Student: The target is a DUF3826 domain-containing protein from Flavobacteriaceae.

Target sequence: MKNIVKILAIALVMVAGVQYTNAQSLSQDADRPEVIAKKKVADISTKLGIDDSQERALFRYYTSYEMKYKKNLAGKDLNEPKLAAEKKEYMDDLKANVKKTLNDEQYNKWLAMLKE

Starting nanobody, numbered sequentially: EVQLVESGGGLVQAGGSLRLSCAASGFTVSDYLMDWYRQAPGKQRVVVASIYPSGFTQYSNSVKGRFTISRDNAKNTVYLQMNSLKPEDTAVYYCAALNLLFSNLGDIYWGQGTQVTVSS

This is the structural model for those sequences.
Amino acid sequence: MKNIVKILAIALVMVAGVQYTNAQSLSQDADRPEVIAKKKVADISTKLGIDDSQERALFRYYTSYEMKYKKNLAGKDLNEPKLAAEKKEYMDDLKANVKKTLNDEQYNKWLAMLKE
Amino acid sequence: EVQLVESGGGLVQAGGSLRLSCAASGFTVSDYLMDWYRQAPGKQRVVVASIYPSGFTQYSNSVKGRFTISRDNAKNTVYLQMNSLKPEDTAVYYCAALNLLFSNLGDIYWGQGTQVTVSS
Repeated sequence: MKNIVKILAIALVMVAGVQYTNAQSLSQDADRPEVIAKKKVADISTKLGIDDSQERALFRYYTSYEMKYKKNLAGKDLNEPKLAAEKKEYMDDLKANVKKTLNDEQYNKWLAMLKE
Repeated sequence: EVQLVESGGGLVQAGGSLRLSCAASGFTVSDYLMDWYRQAPGKQRVVVASIYPSGFTQYSNSVKGRFTISRDNAKNTVYLQMNSLKPEDTAVYYCAALNLLFSNLGDIYWGQGTQVTVSS
């Protein structure tokens, strides 16, 4: 237990580049754009059977979408026309980037997974 | 203006280690997606490691467990620690920066590259 835990903790520190000494991430890990993106891309990977490079590309595009959403849309009334237009712009950008990453069959399945 | 300057490349024997540095100016590295790419002779430039604004990291399967991306925000510098080097790691390594808040993710800032050569 102790040696295995040390090895895992060392690997986590090396990957993140920062040794765990802080409690700064206590309150909002689930709301971080990268965490949300990781969950959505994992679901896509399971359902569509994408390869590792497709998964990494989708992760960067979904993270970009989630960052824009959190910065500009989260907690606001999305029925307002300007905010609705921004949401559509972010989704259209995501669709374009996903289309470049997936083959035609995968892309059509991805579109079917989206709920408008 | 935006600059990325790579350093730390060189010749090393297989099994050895190198640490690459990418000094950034004109922007804050923790606001950007920071990548290390490599381009082997006759091959396309491919991403091998990434660090996101939150600190999340990703690696290609070919380097996972051997390479570590990190950053020092006080020095505005990104690093790539490369351990257990193989001849297949021979390439020019490029630092790259991408602002995830831009609508067009095709605007990538590139460094000039640093050569890494791993002899058998």

Tutor: Every structure and binding outcome here is a computer prediction, with nothing measured.

Student: In the binder's CDR2, S54 hydrogen-bonds to target E34 through both its backbone and its side chain. Does S54G leave binding unchanged?

Tutor: No, predicted binding drops sharply, and the variant has no reliable bound arrangement. In this design, the serine hydroxyl may be needed to hold the loop against E34. The starting design remains the incumbent, our best so far.

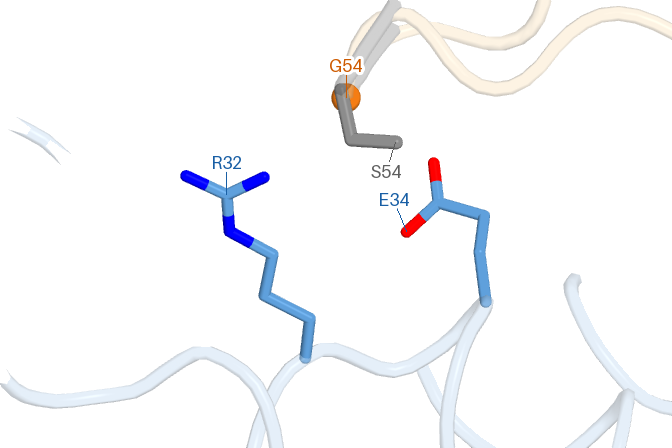
S54G overlaid on the earlier pose near target R32 and E34, with the old side chain gray, the new one orange and target residues blue. Only one of the repeated predictions is pictured each time, with dashes for its possible hydrogen bonds; the text goes by what most predictions agree on, which may be fewer bonds.

Student: Binder Y52, also in CDR2, rests against target E34, F59, R60 and T63. Is Y52M a gain or a loss for binding?

Tutor: A predicted loss. Methionine keeps the other partners but lets go of R60, while binder F56 picks up target K38. The flat ring probably fills this site better than a flexible chain.

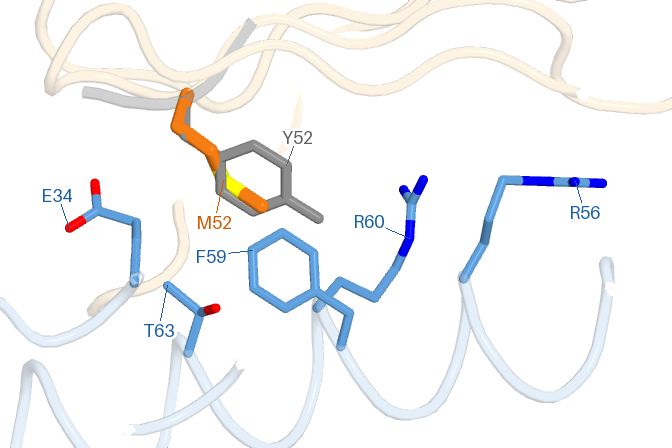
Y52M with target E34, R56, F59, R60 and T63.

Student: T57 in CDR2 has no lasting contact with the target. Weaker or stronger: the binder with T57W?

Tutor: Stronger, as modelled, so it becomes the incumbent. Tryptophan finds no lasting partner either, but the binder repositions: its F56 meets target K38, and its F102 loses a backbone hydrogen bond to target K68. The benefit looks indirect, perhaps from how CDR2 sits.

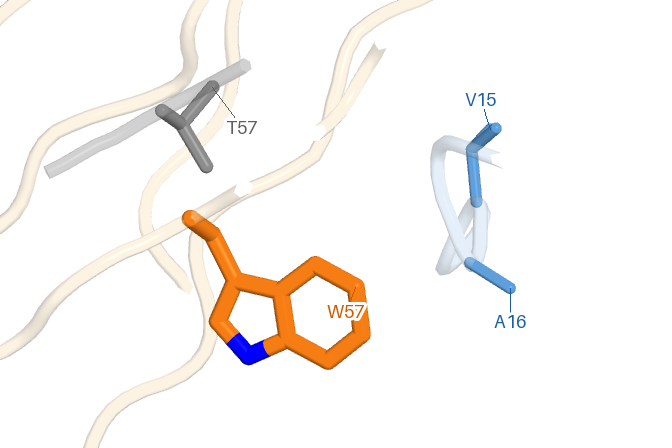
T57W near target V15 and A16.

Student: Y59 in CDR2 only grazes target R56. Would Y59K help or hurt the interaction?

Tutor: Hurt, according to the prediction. Lysine also just brushes R56, but the binder moves and its F56 leaves target K38. A positive charge beside an arginine may be unfavorable.

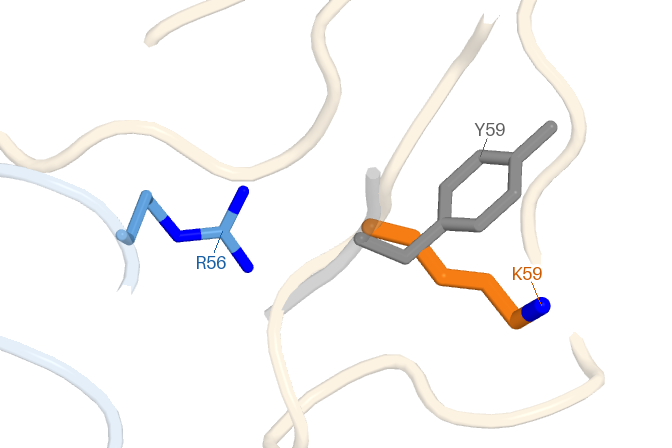
Y59K beside target R56, with the old binder overlaid on the new pose.

Student: Q58 in CDR2 lies against target R56 and F59. What does Q58E do to affinity?

Tutor: It reduces predicted affinity. Glutamate keeps F59 and forms a salt bridge with target K38, but the pose changes and the R56 contact goes. The new charge pair may not repay that rearrangement.

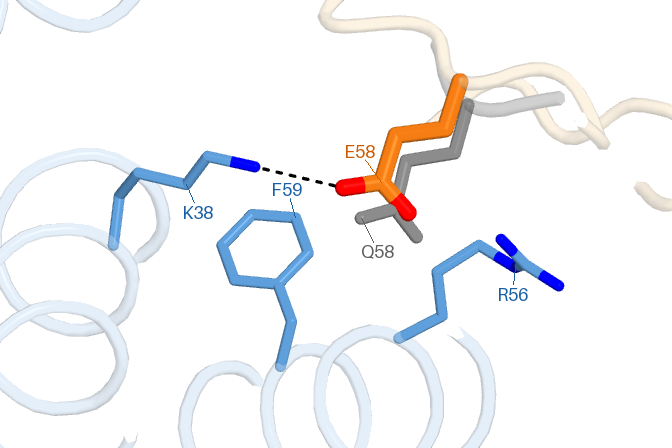
Q58E with target K38, R56 and F59.

Student: Binder Y52 still sits against target E34, F59, R60 and T63. Does Y52E leave binding unchanged?

Tutor: No, computed binding falls steeply, and no credible complex emerges. Glutamate removes the aromatic surface and would put a negative charge near target E34, both plausible costs.

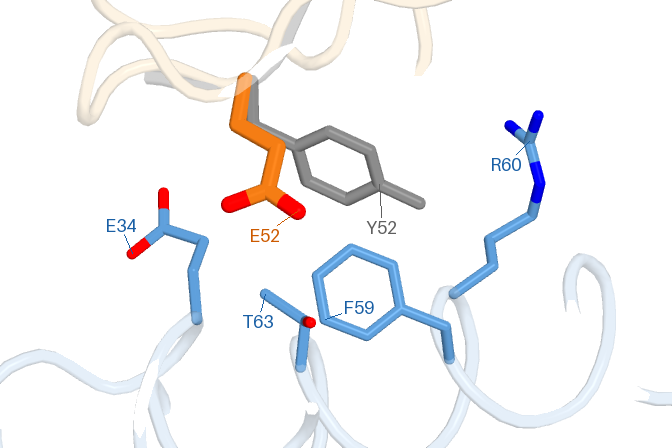
Y52E overlaid on the earlier pose, with target E34, F59, R60 and T63.

Student: The incumbent's W57 has no consistent target partner. Is W57V a gain or a loss?

Tutor: A loss in modelled binding. Valine has no such partner either, and the binder shifts. Since tryptophan beats both threonine and valine, a small, beta-branched residue may suit this spot less well, though direct contacts don't explain why.

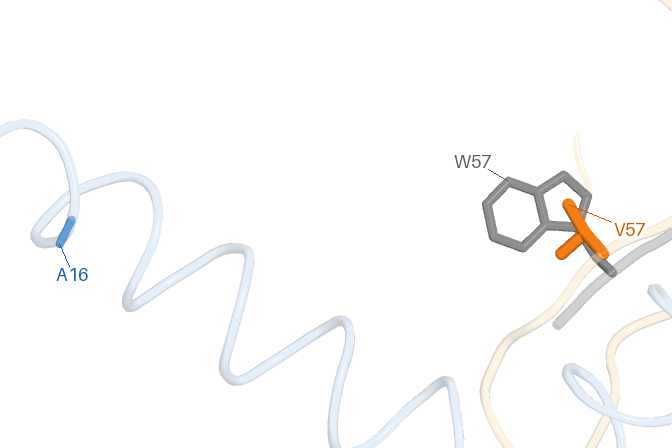
W57V near target A16.

Student: I108 in CDR3 makes no persistent contact with the target. Weaker or stronger: the binder with I108P?

Tutor: Stronger in the prediction, and the incumbent now carries T57W+I108P. Proline doesn't engage the target itself, but the pose adjusts and binder S103 gains a hydrogen bond to target D93. Proline restricts the backbone, which may favor a useful CDR3 shape.

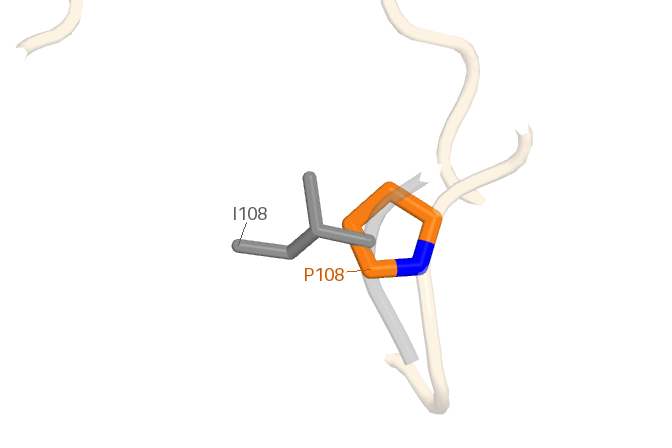
I108P, with no target residue close enough to draw.

Student: L100 in CDR3 nestles against target T63, S64 and M67, and its backbone hydrogen-bonds to S64. Would L100W help or hurt?

Tutor: Hurt badly, by the prediction, which no longer places the binder with any certainty. Leucine lies close against a target helix here, so there is probably no room for tryptophan's rigid double ring.

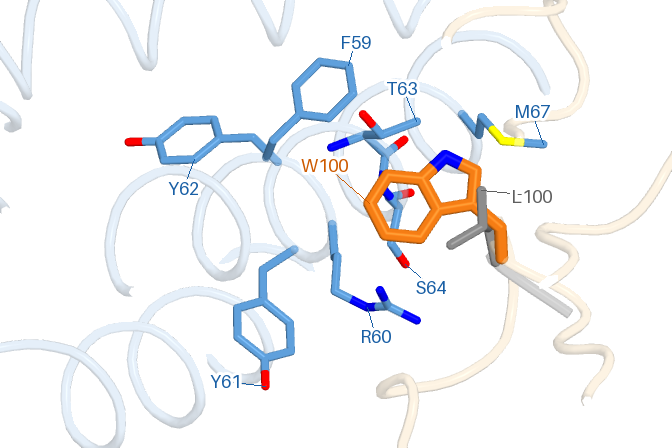
L100W overlaid on the earlier pose, with target residues including R60, T63, S64 and M67.

Student: In this incumbent, S54 makes backbone and side-chain hydrogen bonds to target R32 and E34, and leans on R32. What does S54G do to affinity here?

Tutor: It raises predicted affinity, making the incumbent T57W+I108P+S54G. Glycine keeps the backbone bonds to both residues. New hydrogen bonds link the backbones of binder F56 and N104 to target E34 and D93 respectively, and binder S103 to target E89.

The same edit is very damaging in the starting design, so context matters. Perhaps, with the backbone now also held by R32, the hydroxyl is dispensable and glycine lets the turn settle closer.

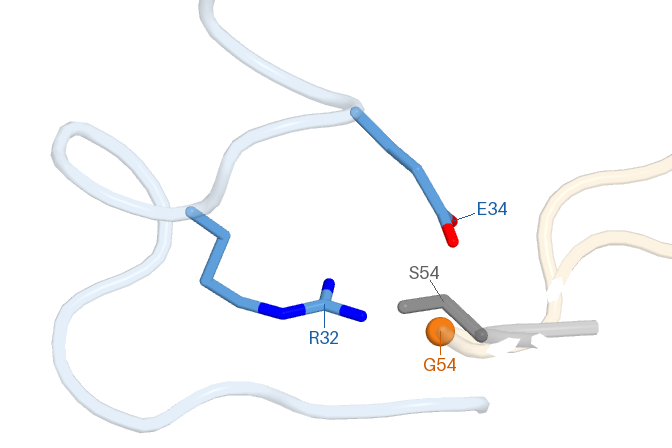
S54G with target R32 and E34.

Student: G106 in CDR3 has no regular partner on the target. Does G106D leave binding unchanged?

Tutor: No, computed binding goes up, and the edit joins the incumbent. Aspartate forms a salt bridge with target K100. Binder S103 and N104 give up their hydrogen bonds to the target's acidic E89 and D93, so the charge pair seems to be worth more than those bonds.

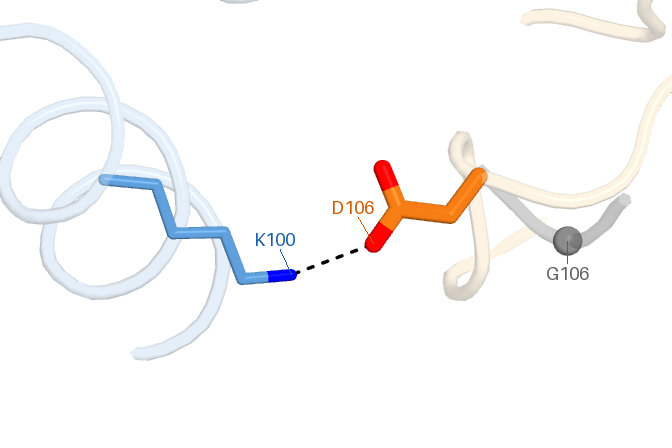
G106D beside target K100, with the old binder overlaid on the new pose.

Student: D35 in CDR1 forms a salt bridge with target R60. Is D35Y a gain or a loss?

Tutor: A large predicted loss, leaving no dependable binding mode. Tyrosine cannot balance the arginine's charge, and its bulk would probably crowd a residue that binder L33 and Y52 already touch.

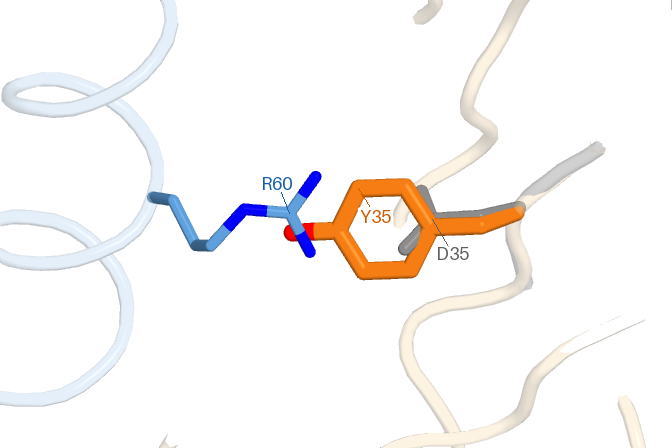
D35Y overlaid on the earlier pose beside target R60.

Student: G55 in CDR2 only skims target N22 and E34. Weaker or stronger: the binder with G55N?

Tutor: Weaker, as modelled. Asparagine finds no lasting partner, and its neighbors loosen their hold on target E34: binder Y52 stops touching it, and G54 and F56 lose their backbone hydrogen bonds to it. The turn may need glycine's small size or flexibility to present those backbone groups.

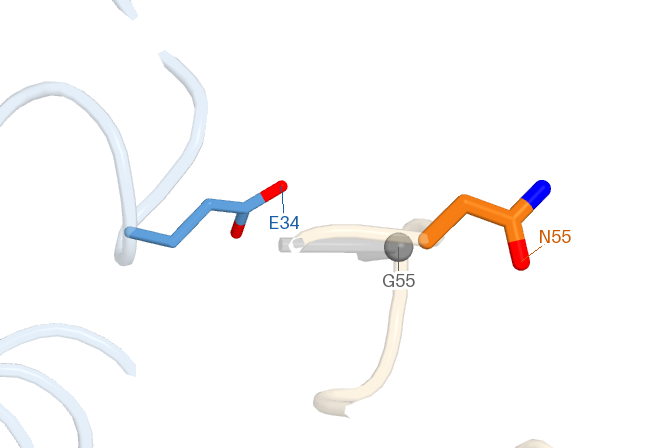
G55N near target E34.

Student: Binder L100 still contacts target T63, S64 and M67, with its backbone bonded to S64. Would L100T help or hurt?

Tutor: It hurts predicted binding greatly. Threonine keeps the backbone bond and touches S64 and M67, but no longer reaches T63. Hydrogen bonds also vanish between binder Y52 and the backbone of target R60, and between the backbone of binder F56 and target E34. With tryptophan apparently too large and threonine too short or polar, the site seems closely matched to leucine.

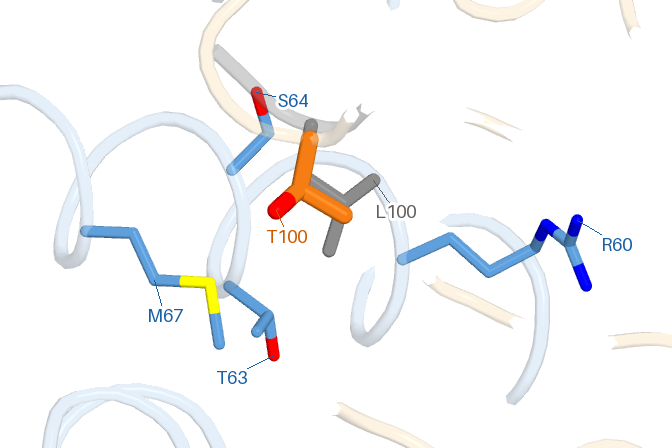
L100T with target R60, T63, S64 and M67.

Student: The incumbent's Y52 touches target E34, F59, R60 and T63, and hydrogen-bonds to the R60 backbone. What does Y52W do to affinity?

Tutor: It cuts expected affinity severely. Tryptophan touches the same residues but lacks that hydrogen bond, and the binder moves. Its D35 loses the salt bridge to R60, its F56 the backbone bond to E34, and its Q58 the contact with target R56.

Binder V47 meets R56 instead, while binder L105 and D106 bond to R60, apparently without making up the difference. Tyrosine's size and hydroxyl probably matter as well as its aromatic character.

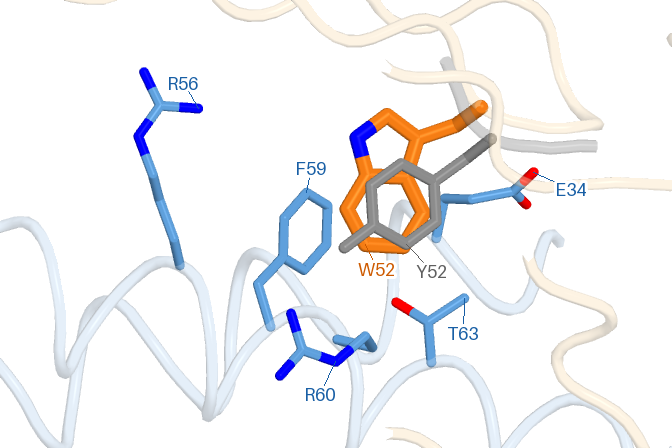
Y52W with target E34, R56, F59, R60 and T63.

Student: Binder Q58 rests on target R56 and F59. Does Q58D leave binding unchanged?

Tutor: Yes, predicted binding is about the same, so the incumbent keeps glutamine. Aspartate holds R56 but leaves F59, and binder framework residue N61 now touches target D52 without hydrogen-bonding to it. Glutamate, in an earlier incumbent, loses R56 and fares worse, which hints that R56 is the more useful partner.

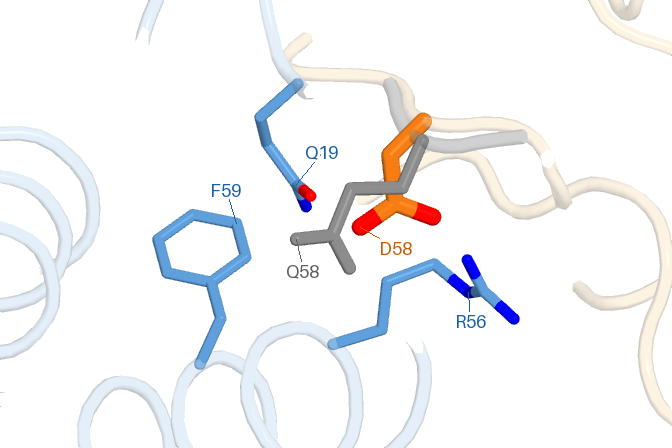
Q58D with target Q19, R56 and F59.

Student: Binder D106 has its salt bridge with target K100. Is D106Q a gain or a loss?

Tutor: Seemingly neither; the prediction is a wash, and aspartate stays. Glutamine trades the salt bridge for hydrogen bonds to target Y61 and N97. This position appears to benefit from a polar side chain that reaches the target, whether charged or not.

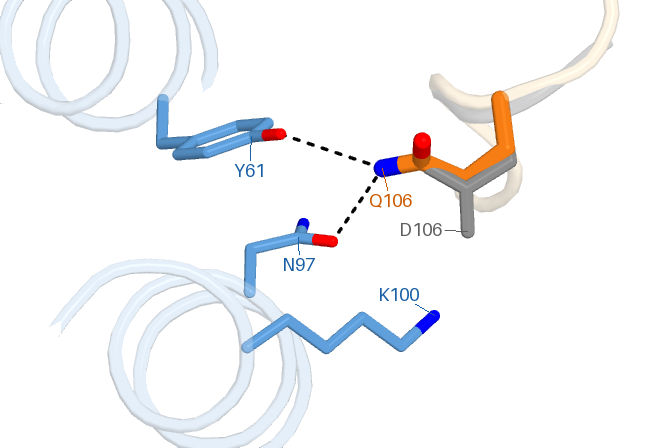
D106Q with target Y61, N97 and K100.

Student: Binder Y59 still makes only glancing contact with target R56. Weaker or stronger: the binder with Y59D?

Tutor: Neither, as computed, so the incumbent stands. The pose adjusts, and the aspartate's backbone hydrogen-bonds to R56. Binder N61 settles against target D52, while binder Q58 leaves target F59, and these changes may cancel. Since aspartate is tolerated, lysine's penalty more likely reflects its charge than the missing ring, though the backgrounds differ.

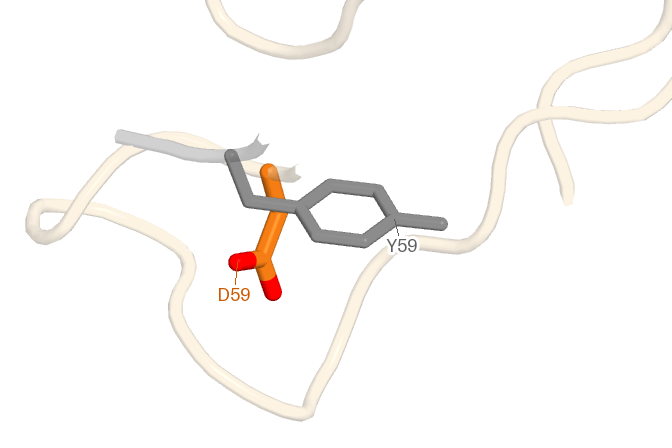
Y59D with the old binder overlaid on the new pose and no target residue close enough to draw.

Student: Which design is best overall?

Tutor: The one with S54G+T57W+G106D+I108P. It is predicted to bind far better than the start, and its interface is modelled with confidence.

Final sequence: EVQLVESGGGLVQAGGSLRLSCAASGFTVSDYLMDWYRQAPGKQRVVVASIYPGGFWQYSNSVKGRFTISRDNAKNTVYLQMNSLKPEDTAVYYCAALNLLFSNLDDPYWGQGTQVTVSS

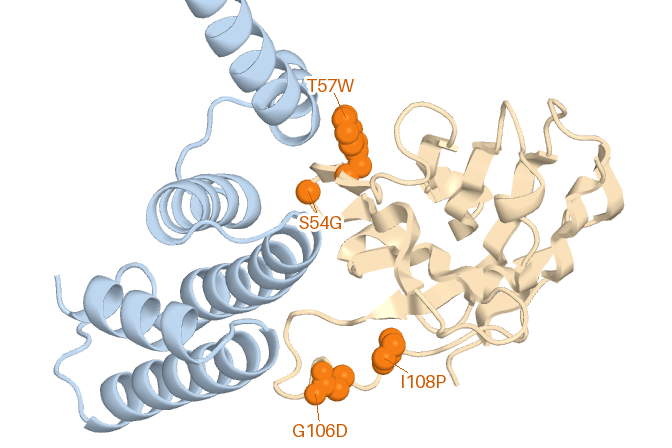
The whole final complex, with the target pale blue, the binder pale orange and the side chains that differ from the start as orange spheres.

Student: So what does this target want from a binder?

Tutor: The predictions favor a close fit along the target's helical stretch from R56 to K71. Binder D35 supplies a negative charge for target R60. Binder Y52 lays a ring against target F59, R60 and T63 and offers its hydroxyl to the R60 backbone. Binder L100 provides a medium-sized hydrophobic side chain for target T63, S64 and M67, with binder L101 and L105 extending that surface. Every replacement tried at binder positions 35, 52 and 100 lowers predicted binding, so avoid adding bulk, trimming their contacts or changing their charge.

In CDR2, they favor a turn whose backbone bonds to target R32 and E34, with binder F56 spread over target L26, E34, V35, K38 and F59. Glycine suits binder position 55, but helps at 54 only in the design already carrying T57W+I108P. Those two edits seem to act through shape and positioning, although W57 does touch target T21 in the final complex.

There is more freedom elsewhere on the binder: aspartate or glutamine serves at 58 and 106, and tyrosine or aspartate at 59. The predictions still disfavor glutamate at 58, despite its new salt bridge, and lysine at 59, next to the target's positively charged R56.